Nanobody mutations against a DUF4387 domain-containing protein

The binder covers a largely hydrophobic stretch of β-strands, bordered by loops and helices carrying polar and charged side chains, on a DUF4387 domain-containing protein from Bacillota. It is a 123-residue nanobody that touches this surface with all three CDR loops and part of its framework. Every structure and every effect on binding here comes from a prediction model, and none is measured.

Target sequence: MRLMDYAEVIRSKNASPFITTLDIFFSDGEKYQTVRDSEAITPQAIAELYKIPLEDVLGIWFVDECLGIKISFLKPVPSDDPTCADLYGAQQSSPLFELNID

Starting binder sequence: QVQLQESGGGLVQAGSSLRLACAATGSGYEIILFGWYRQAPGKQRGMVAIITTRGSTRYADSVKGRFTISRDNAKNTVYLQMNSLKPEDTATYYCHAAAIDLESEFGELEDYWGQGTQVTVSS

A model of the two together, with the target as the first chain:
């Protein structure tokens, strides 16, 4: 099953000129716990999914009180990757939809 | 909240070096990125260098090989070592921090800016 099958909300926010933050909210504690315990959301998984160096994943925070996951990473530099430049403005959260939780 | 205080600016001759420092104070936050930006008269503020908590760095093309950003986690301070200074480097240099408050309900990431320090490079 994919992350989009568990999450209530998956959204992106621009938090500074160079940081993208992704927020994942769940309406159900059991769904949240399933995703958290799966260990599918890791710095390595995010780096692979967004095609960025591992060191550019700045943090992943599991906030049990809100049934939420916050992910922050350094935006890709568009100078040497035209595909990343095309993805920046429109679909920053969409790679998360298809992340496998199984 | 975070307060940022820059130091180390001044007037120097071309070819000289300067080291800027920016001390971050405050409580209840986690700084995940520091940056240096600069603004010359009549220009937009632009990124010079950034450094993350994981040590990743990025530089503007115009300063690569001449400038080095670094941080001292014990002092919560970021530095910009500026070597081989050129008249084109003349600007007000601003310290930036992106910080998160994990003690709030879902922790917001906020930007903080210093007041700026002037660097002037004469030919």
């Amino acid at each position: 099953m994919r992350l989009m099958d568990y999450a209530e909300v998956i959204r992106s926010k621009n938090a500074s000129p160079f940081i993208t933050t992704l927020d994942i909210f769940f309406s159900d504690g059991e769904k949240y716990q399933t995703v958290r315990d799966s260990e599918a959301i890791t710095p390595q998984a995010i780096a692979e999914l967004y095609k960025i160096p591992l060191e550019d994943v700045l943090g992943i925070w599991f906030v049990d009180e809100c049934l939420g996951i916050k992910i922050s990473f350094l935006k890709p530099v568009p100078s040497d990757d035209p595909t990343c430049a095309d993805l920046y403005g429109a679909q920053q959260s969409s790679p998360l939809f298809e992340l496998n939780i199984d | 909240q975070v307060q940022l205080q820059e130091s180390g600016g001044g007037l120097v001759q071309a070819g000289s070096s300067l080291r800027l420092a920016c001390a971050a104070t405050g409580s209840g936050y986690e700084i995940i990125l520091f940056g240096w930006y600069r603004q010359a008269p009549g220009k937009q503020r632009g990124m010079v260098a950034i450094i993350t908590t994981r040590g990743s760095t990025r530089y503007a093309d115009s300063v690569k090989g001449r400038f080095t950003i670094s941080r001292d986690n014990a002092k919560n301070t970021v530095y910009l070592q500026m070597n081989s200074l050129k008249p084109e480097d003349t600007a007000t240099y601003y310290c930036h921090a992106a910080a998160i408050d994990l003690e709030s309900e879902f922790g917001e990431l906020e930007d903080y800016w210093g007041q700026g320090t002037q660097v002037t490079v004469s030919s």

Numbering is sequential along each chain and follows no antibody scheme. Each trial mutates the running best, initially the starting binder, and is compared with it.

Trial 1. Thr52Leu and Ser56His alter CDR2, and Glu105Phe alters CDR3. The threonine rests on target Leu58 and Leu74, the serine hydrogen-bonds to target Asp56, and the glutamate lies against target Cys66. Together, the mutations severely compromise predicted affinity and are dropped. The variant has no reliable pose, so its contacts are unknown. Three larger side chains may crowd the interface, but none can be singled out.

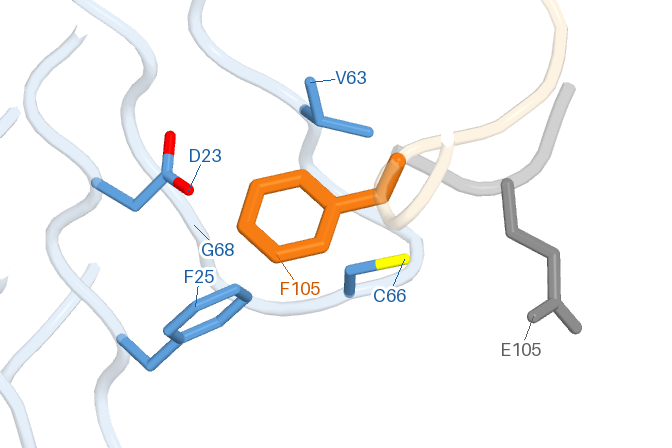
Glu105Phe, with the variant laid onto the earlier pose, near target Phe25, Val63 and Cys66; the old side chain is gray, the new one orange and the target's residues blue. Only one of the repeated predictions is pictured each time, with dashes for its possible hydrogen bonds; the text counts only contacts that most of the models share.

Trial 2. Leu109His replaces a CDR3 leucine that contacts target Ala15 and Ile19. The result is predicted affinity parity, and the running best stands. The histidine keeps Ala15, gives up Ile19, touches target Thr21, and hydrogen-bonds to both Thr21 and target Ser72. The new polar contacts may roughly repay the lost hydrophobic one.

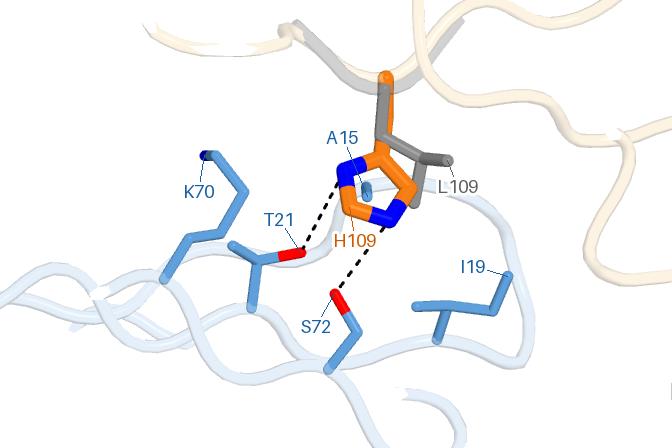
Leu109His with target Ala15, Ile19, Thr21 and Ser72.

Trial 3. Ile32Phe changes a CDR1 residue lying against target Ile19, Leu58 and Trp61, while Leu109Tyr changes the leucine on target Ala15 and Ile19. Were the binder to take on both, the predicted result would be a large loss of binding, so neither is kept. The model cannot place this variant with confidence. Both positions border Ile19, where there may be too little room for two large rings.

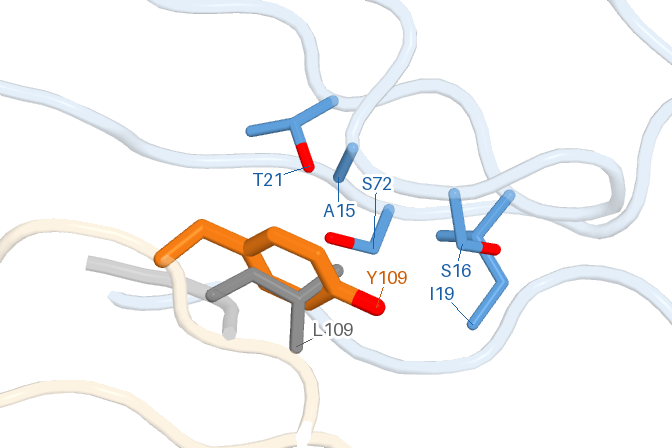
Leu109Tyr with target Ala15, Ile19, Thr21 and Ser72.

Trial 4. Ala98Arg, Ile100Met and Leu102Asp all fall in CDR3. The alanine grazes target Ile19, the isoleucine sits on target Trp61, and the leucine has no consistent partner. Modelled engagement of the target wanes sharply, and the variant is discarded. No dependable pose emerges. A long, positive arginine may fit poorly beside Ile19, though either other mutation could be responsible.

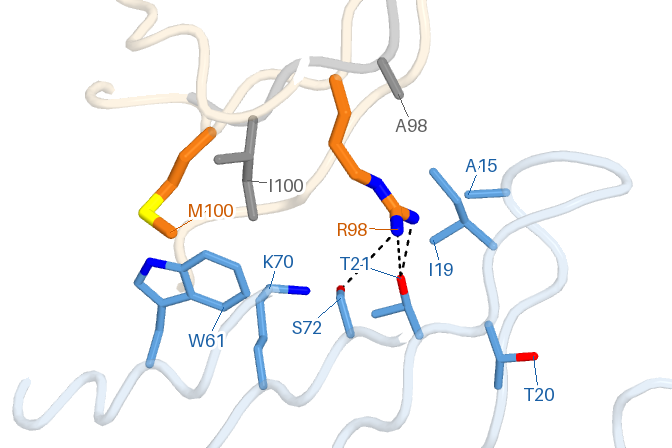
Ala98Arg and Ile100Met with target Ile19, Thr21, Trp61 and Lys70.

Trial 5. Ser56Lys replaces the CDR2 hydrogen-bond partner of target Asp56, and Asp111Ile replaces a CDR3 residue touching target Ser16. Under this variant, interaction with the target is expected to be disfavoured, and the running best stays. The pose is uncertain. Lysine could in principle pair with the aspartate, but any such benefit seems insufficient when two small polar contacts are disturbed together.

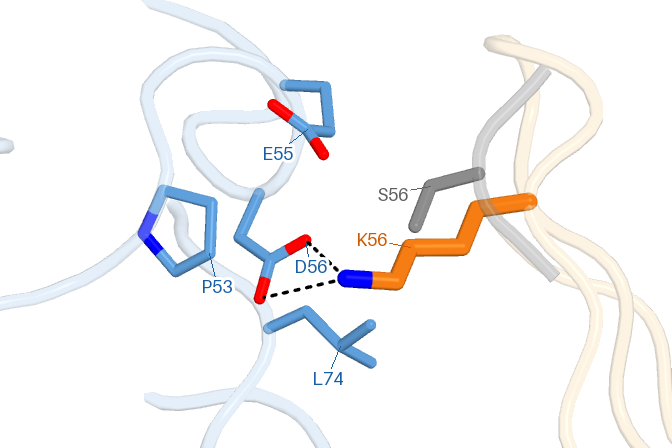
Ser56Lys with target Glu55, Asp56 and Leu74.

Trial 6. Thr52Asn changes the CDR2 threonine on target Leu58 and Leu74, and His96Ser changes a residue at the base of CDR3 with no regular target contact. The pair compromises predicted affinity and is set aside. There is no trustworthy pose to inspect. An amide may suit the two leucines poorly, or losing the histidine may unsettle CDR3.

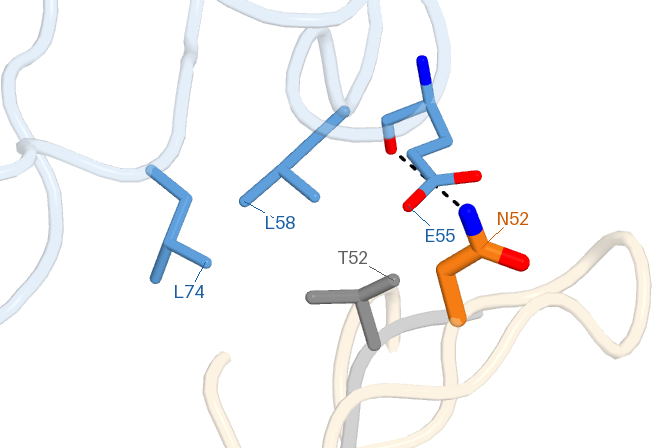
Thr52Asn with target Glu55, Leu58 and Leu74.

Trial 7. Thr53Asn in CDR2 and Ala98Glu in CDR3 replace residues that only brush target Leu58 and Ile19, respectively. The result is a large predicted affinity gain, and this variant becomes the running best. Binder Asn53 hydrogen-bonds to the backbone of Leu58, while binder Glu98 hydrogen-bonds to target Ser16 and lies against Ile19. Contact with Leu58 is also gained by binder Arg54 and lost by binder Ile32. Turning two marginal contacts into hydrogen bonds probably anchors both loops, though the share of each mutation is unknown.

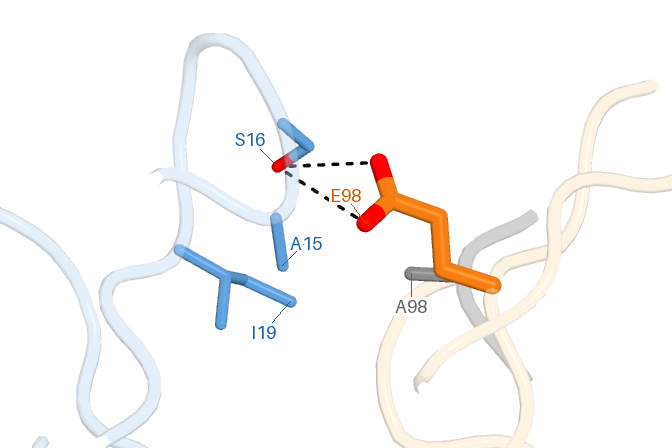
Ala98Glu with target Ala15, Ser16 and Ile19.

Trial 8. Ser56Ala and Arg58Trp in CDR2 come with Leu109Val in CDR3. The serine hydrogen-bonds to target Asp56, the arginine lies along target Leu74, and the leucine meets target Ala15 and Ile19. Adopting all three would bring a large loss of predicted binding, so the running best is unchanged. The model finds no convincing placement. Alanine cannot make the serine's side-chain hydrogen bond, tryptophan adds rigid bulk and valine has less reach, and any of these could matter.

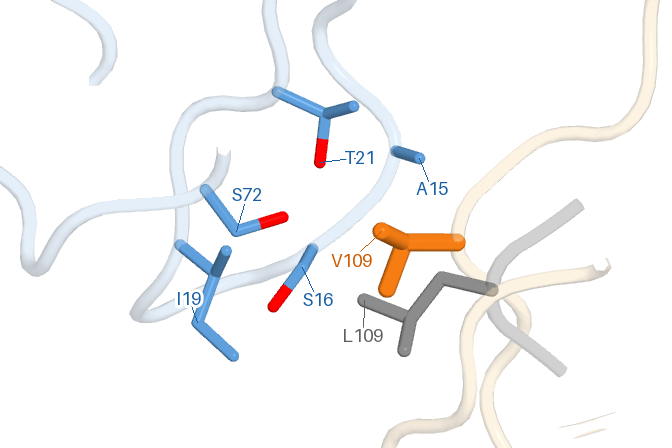
Leu109Val with target Ala15, Ile19 and Thr21.

Trial 9. Arg54Thr shortens a CDR2 residue that contacts target Glu55 and Leu58 and hydrogen-bonds to the backbone of target Val57. Predicted engagement persists essentially unchanged, and the arginine stays. The threonine keeps Leu58 and bonds to the backbone of Glu55 instead, while binder Glu30 loses a hydrogen bond to target Trp61. With a backbone bond and the leucine contact in place, the positive charge appears dispensable.

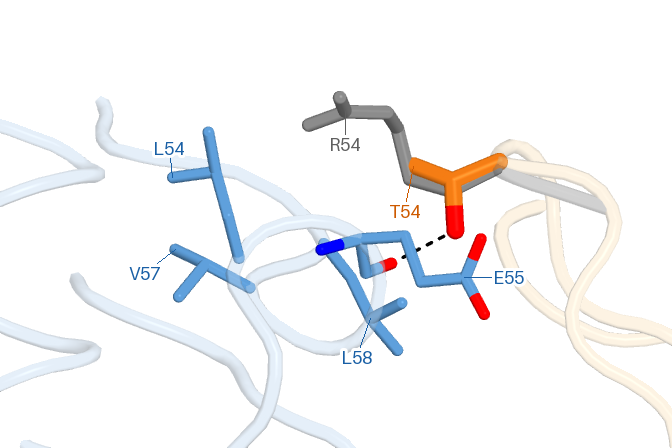
Arg54Thr with target Glu55, Val57 and Leu58.

Trial 10. Arg54His in CDR2 joins Glu105Met and Leu109Ile in CDR3. The arginine engages target Glu55, Val57 and Leu58, the glutamate touches target Cys66, and the leucine touches target Ala15 and Ile19. Under this variant, the modelled interaction is disfavoured, and nothing is carried forward. The histidine bonds to the backbones of Glu55 and Val57 and keeps Leu58. The methionine touches target Glu65 as well as Cys66, and the isoleucine retains only Ile19. Most contacts survive, so they do not clearly explain the loss.

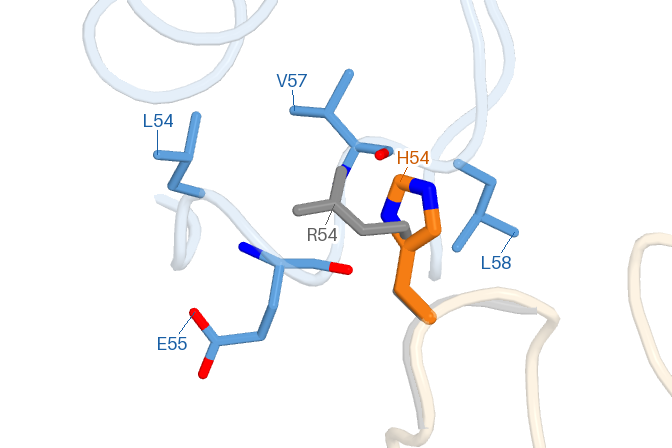
Arg54His with target Glu55, Val57 and Leu58.

Trial 11. Ile50Met changes a CDR2 residue resting on target Phe18, and Leu102Arg changes a CDR3 residue that skims target Trp61. The two mutations strongly compromise predicted affinity and are not retained. The methionine still meets Phe18, while the arginine finds no lasting partner. So small a change in contacts hardly accounts for the drop, although a flexible methionine may fit the ring less snugly than isoleucine.

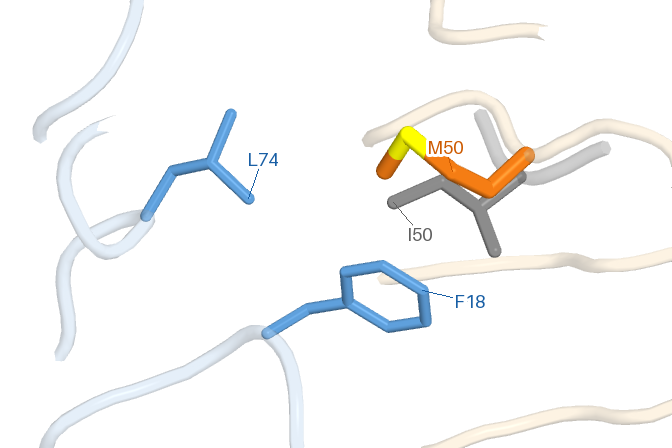
Ile50Met with target Phe18 and Leu74.

Trial 12. Leu33Gly removes a CDR1 side chain that sits against target Ile19. The result is a large predicted affinity loss, and the leucine stays. The glycine makes no stable contact, and binder Leu109 loses its hold on Ile19 too. This lone mutation suggests that binder Leu33 supports a hydrophobic cluster around Ile19, though glycine may also loosen the loop.

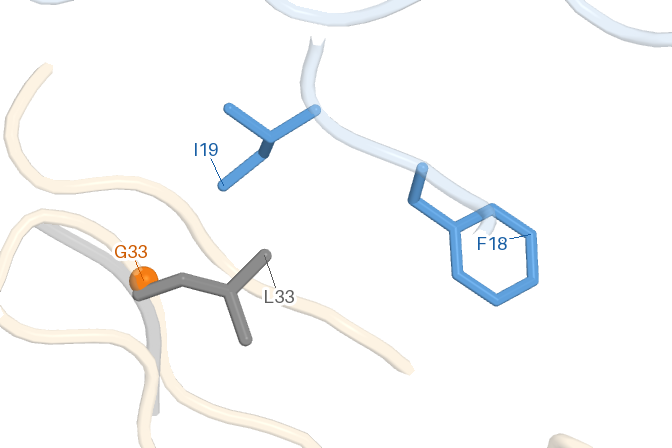
Leu33Gly with target Phe18 and Ile19.

Trial 13. Thr52Ser takes a methyl group from the CDR2 residue on target Leu58 and Leu74. Were the binder to take it on, no real change in binding would be expected, and the threonine is kept. The serine only grazes those leucines and target Glu55. However, binder Ile32 regains Leu58 and binder Arg58 forms a salt bridge with target Asp56, which may offset the lighter packing.

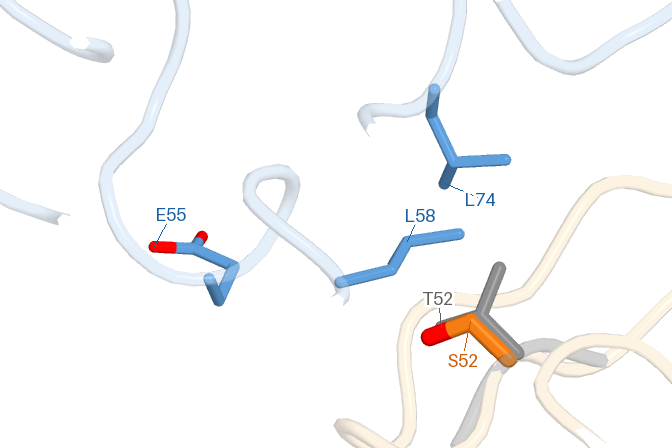
Thr52Ser with target Glu55, Leu58 and Leu74.

Trial 14. Ile32Leu moves the branch point of a CDR1 side chain that contacts target Ile19 and Trp61. Predicted engagement intensifies, making this variant the running best. The leucine has the same two partners, and binder Glu30 loses its hydrogen bond to Trp61. These contacts do not explain the gain; leucine may simply fit better between the two hydrophobic side chains.

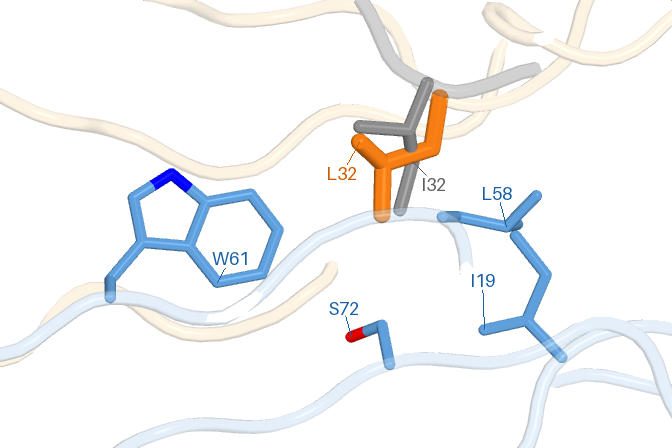
Ile32Leu with target Ile19, Leu58 and Trp61.

Trial 15. Glu105Ile, Gly107Ala and Leu109His all alter CDR3. The glutamate touches target Cys66, the glycine's backbone hydrogen-bonds to target Lys70, and the leucine rests on target Ile19. Under this variant, interaction is predicted to be favoured, and it becomes the running best. Binder Ile105 lies against target Trp61, Val63 and Lys70 and makes a backbone hydrogen bond to Lys70. Binder His109 touches and hydrogen-bonds to that lysine, while Ala107 only brushes it and target Lys13. Binder Phe106 gains a backbone bond to Lys13, and binder Glu108 loses both its salt bridge to Lys13 and its unfavourable closeness to target Asp23. The loop seems to resettle with better hydrophobic cover. Leu109His alone was neutral in an earlier background, so the gain may need its companions.

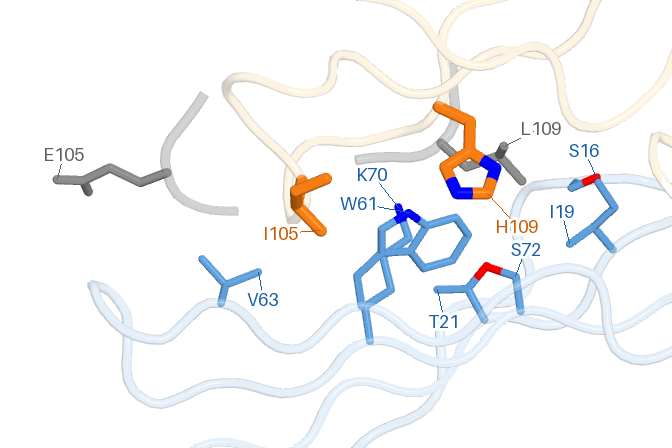
Leu109His and Glu105Ile with target Ile19, Trp61, Val63 and Lys70.

Trial 16. Glu30Leu replaces a CDR1 glutamate that now makes only glancing contact with target Trp61. The mutation spares predicted affinity without improving it, and is not adopted. The leucine does settle against Trp61, but binder Leu32, Ile100 and Ile105 already cover that ring, so a further contact may add little.

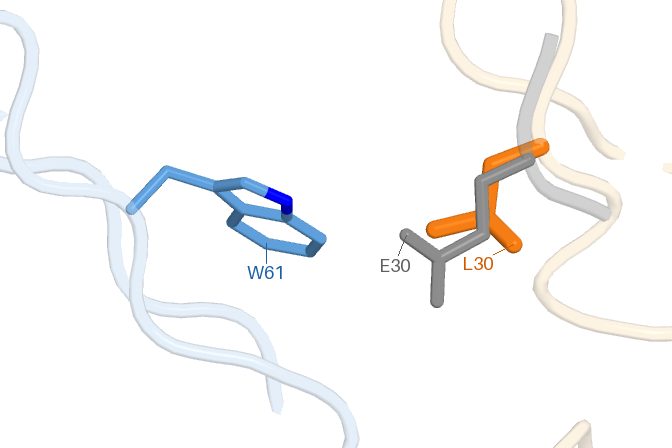
Glu30Leu with target Trp61.

The overall best is the design from trial 15, carrying Ile32Leu, Thr53Asn, Ala98Glu, Glu105Ile, Gly107Ala and Leu109His. Its interface is modelled with confidence, and its predicted binding is far better than that of the start.

Final binder sequence: QVQLQESGGGLVQAGSSLRLACAATGSGYEILLFGWYRQAPGKQRGMVAIITNRGSTRYADSVKGRFTISRDNAKNTVYLQMNSLKPEDTATYYCHAEAIDLESIFAEHEDYWGQGTQVTVSS

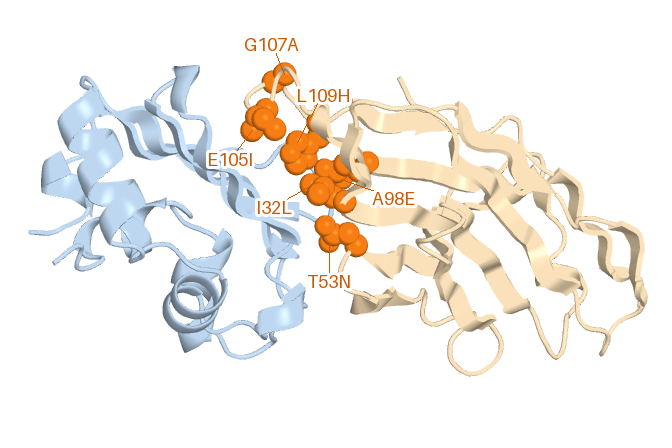
The whole final complex, with the target pale blue, the binder pale orange and the side chains that differ from the start as orange spheres.

On this target, the predictions favour aliphatic side chains around Phe18, Ile19 and Trp61. Binder Met47, Ile50 and Leu33 cover Phe18, Leu32 and Leu33 hold Ile19, and Leu32, Ile100 and Ile105 meet Trp61. Binder Phe106, never mutated here, sets an aromatic ring against a broad patch that includes target Phe25, Val63 and Ile69.

Around this core, the predictions favour hydrogen-bonding side chains: binder Asn53 to the backbone of target Leu58, Glu98 to target Ser16, Ser56 to target Asp56 and His109 to target Lys70. A small hydroxyl residue suits binder position 52, and either arginine or threonine serves at 54.

The clearest thing to avoid is stripping the side chain from binder position 33. Predicted binding also falls in variants with large rings at both 32 and 109, larger residues at 52, arginine at 98, or replacements at 50, 56, 58 or 102. Each of those comes with other mutations, so these warnings are tentative.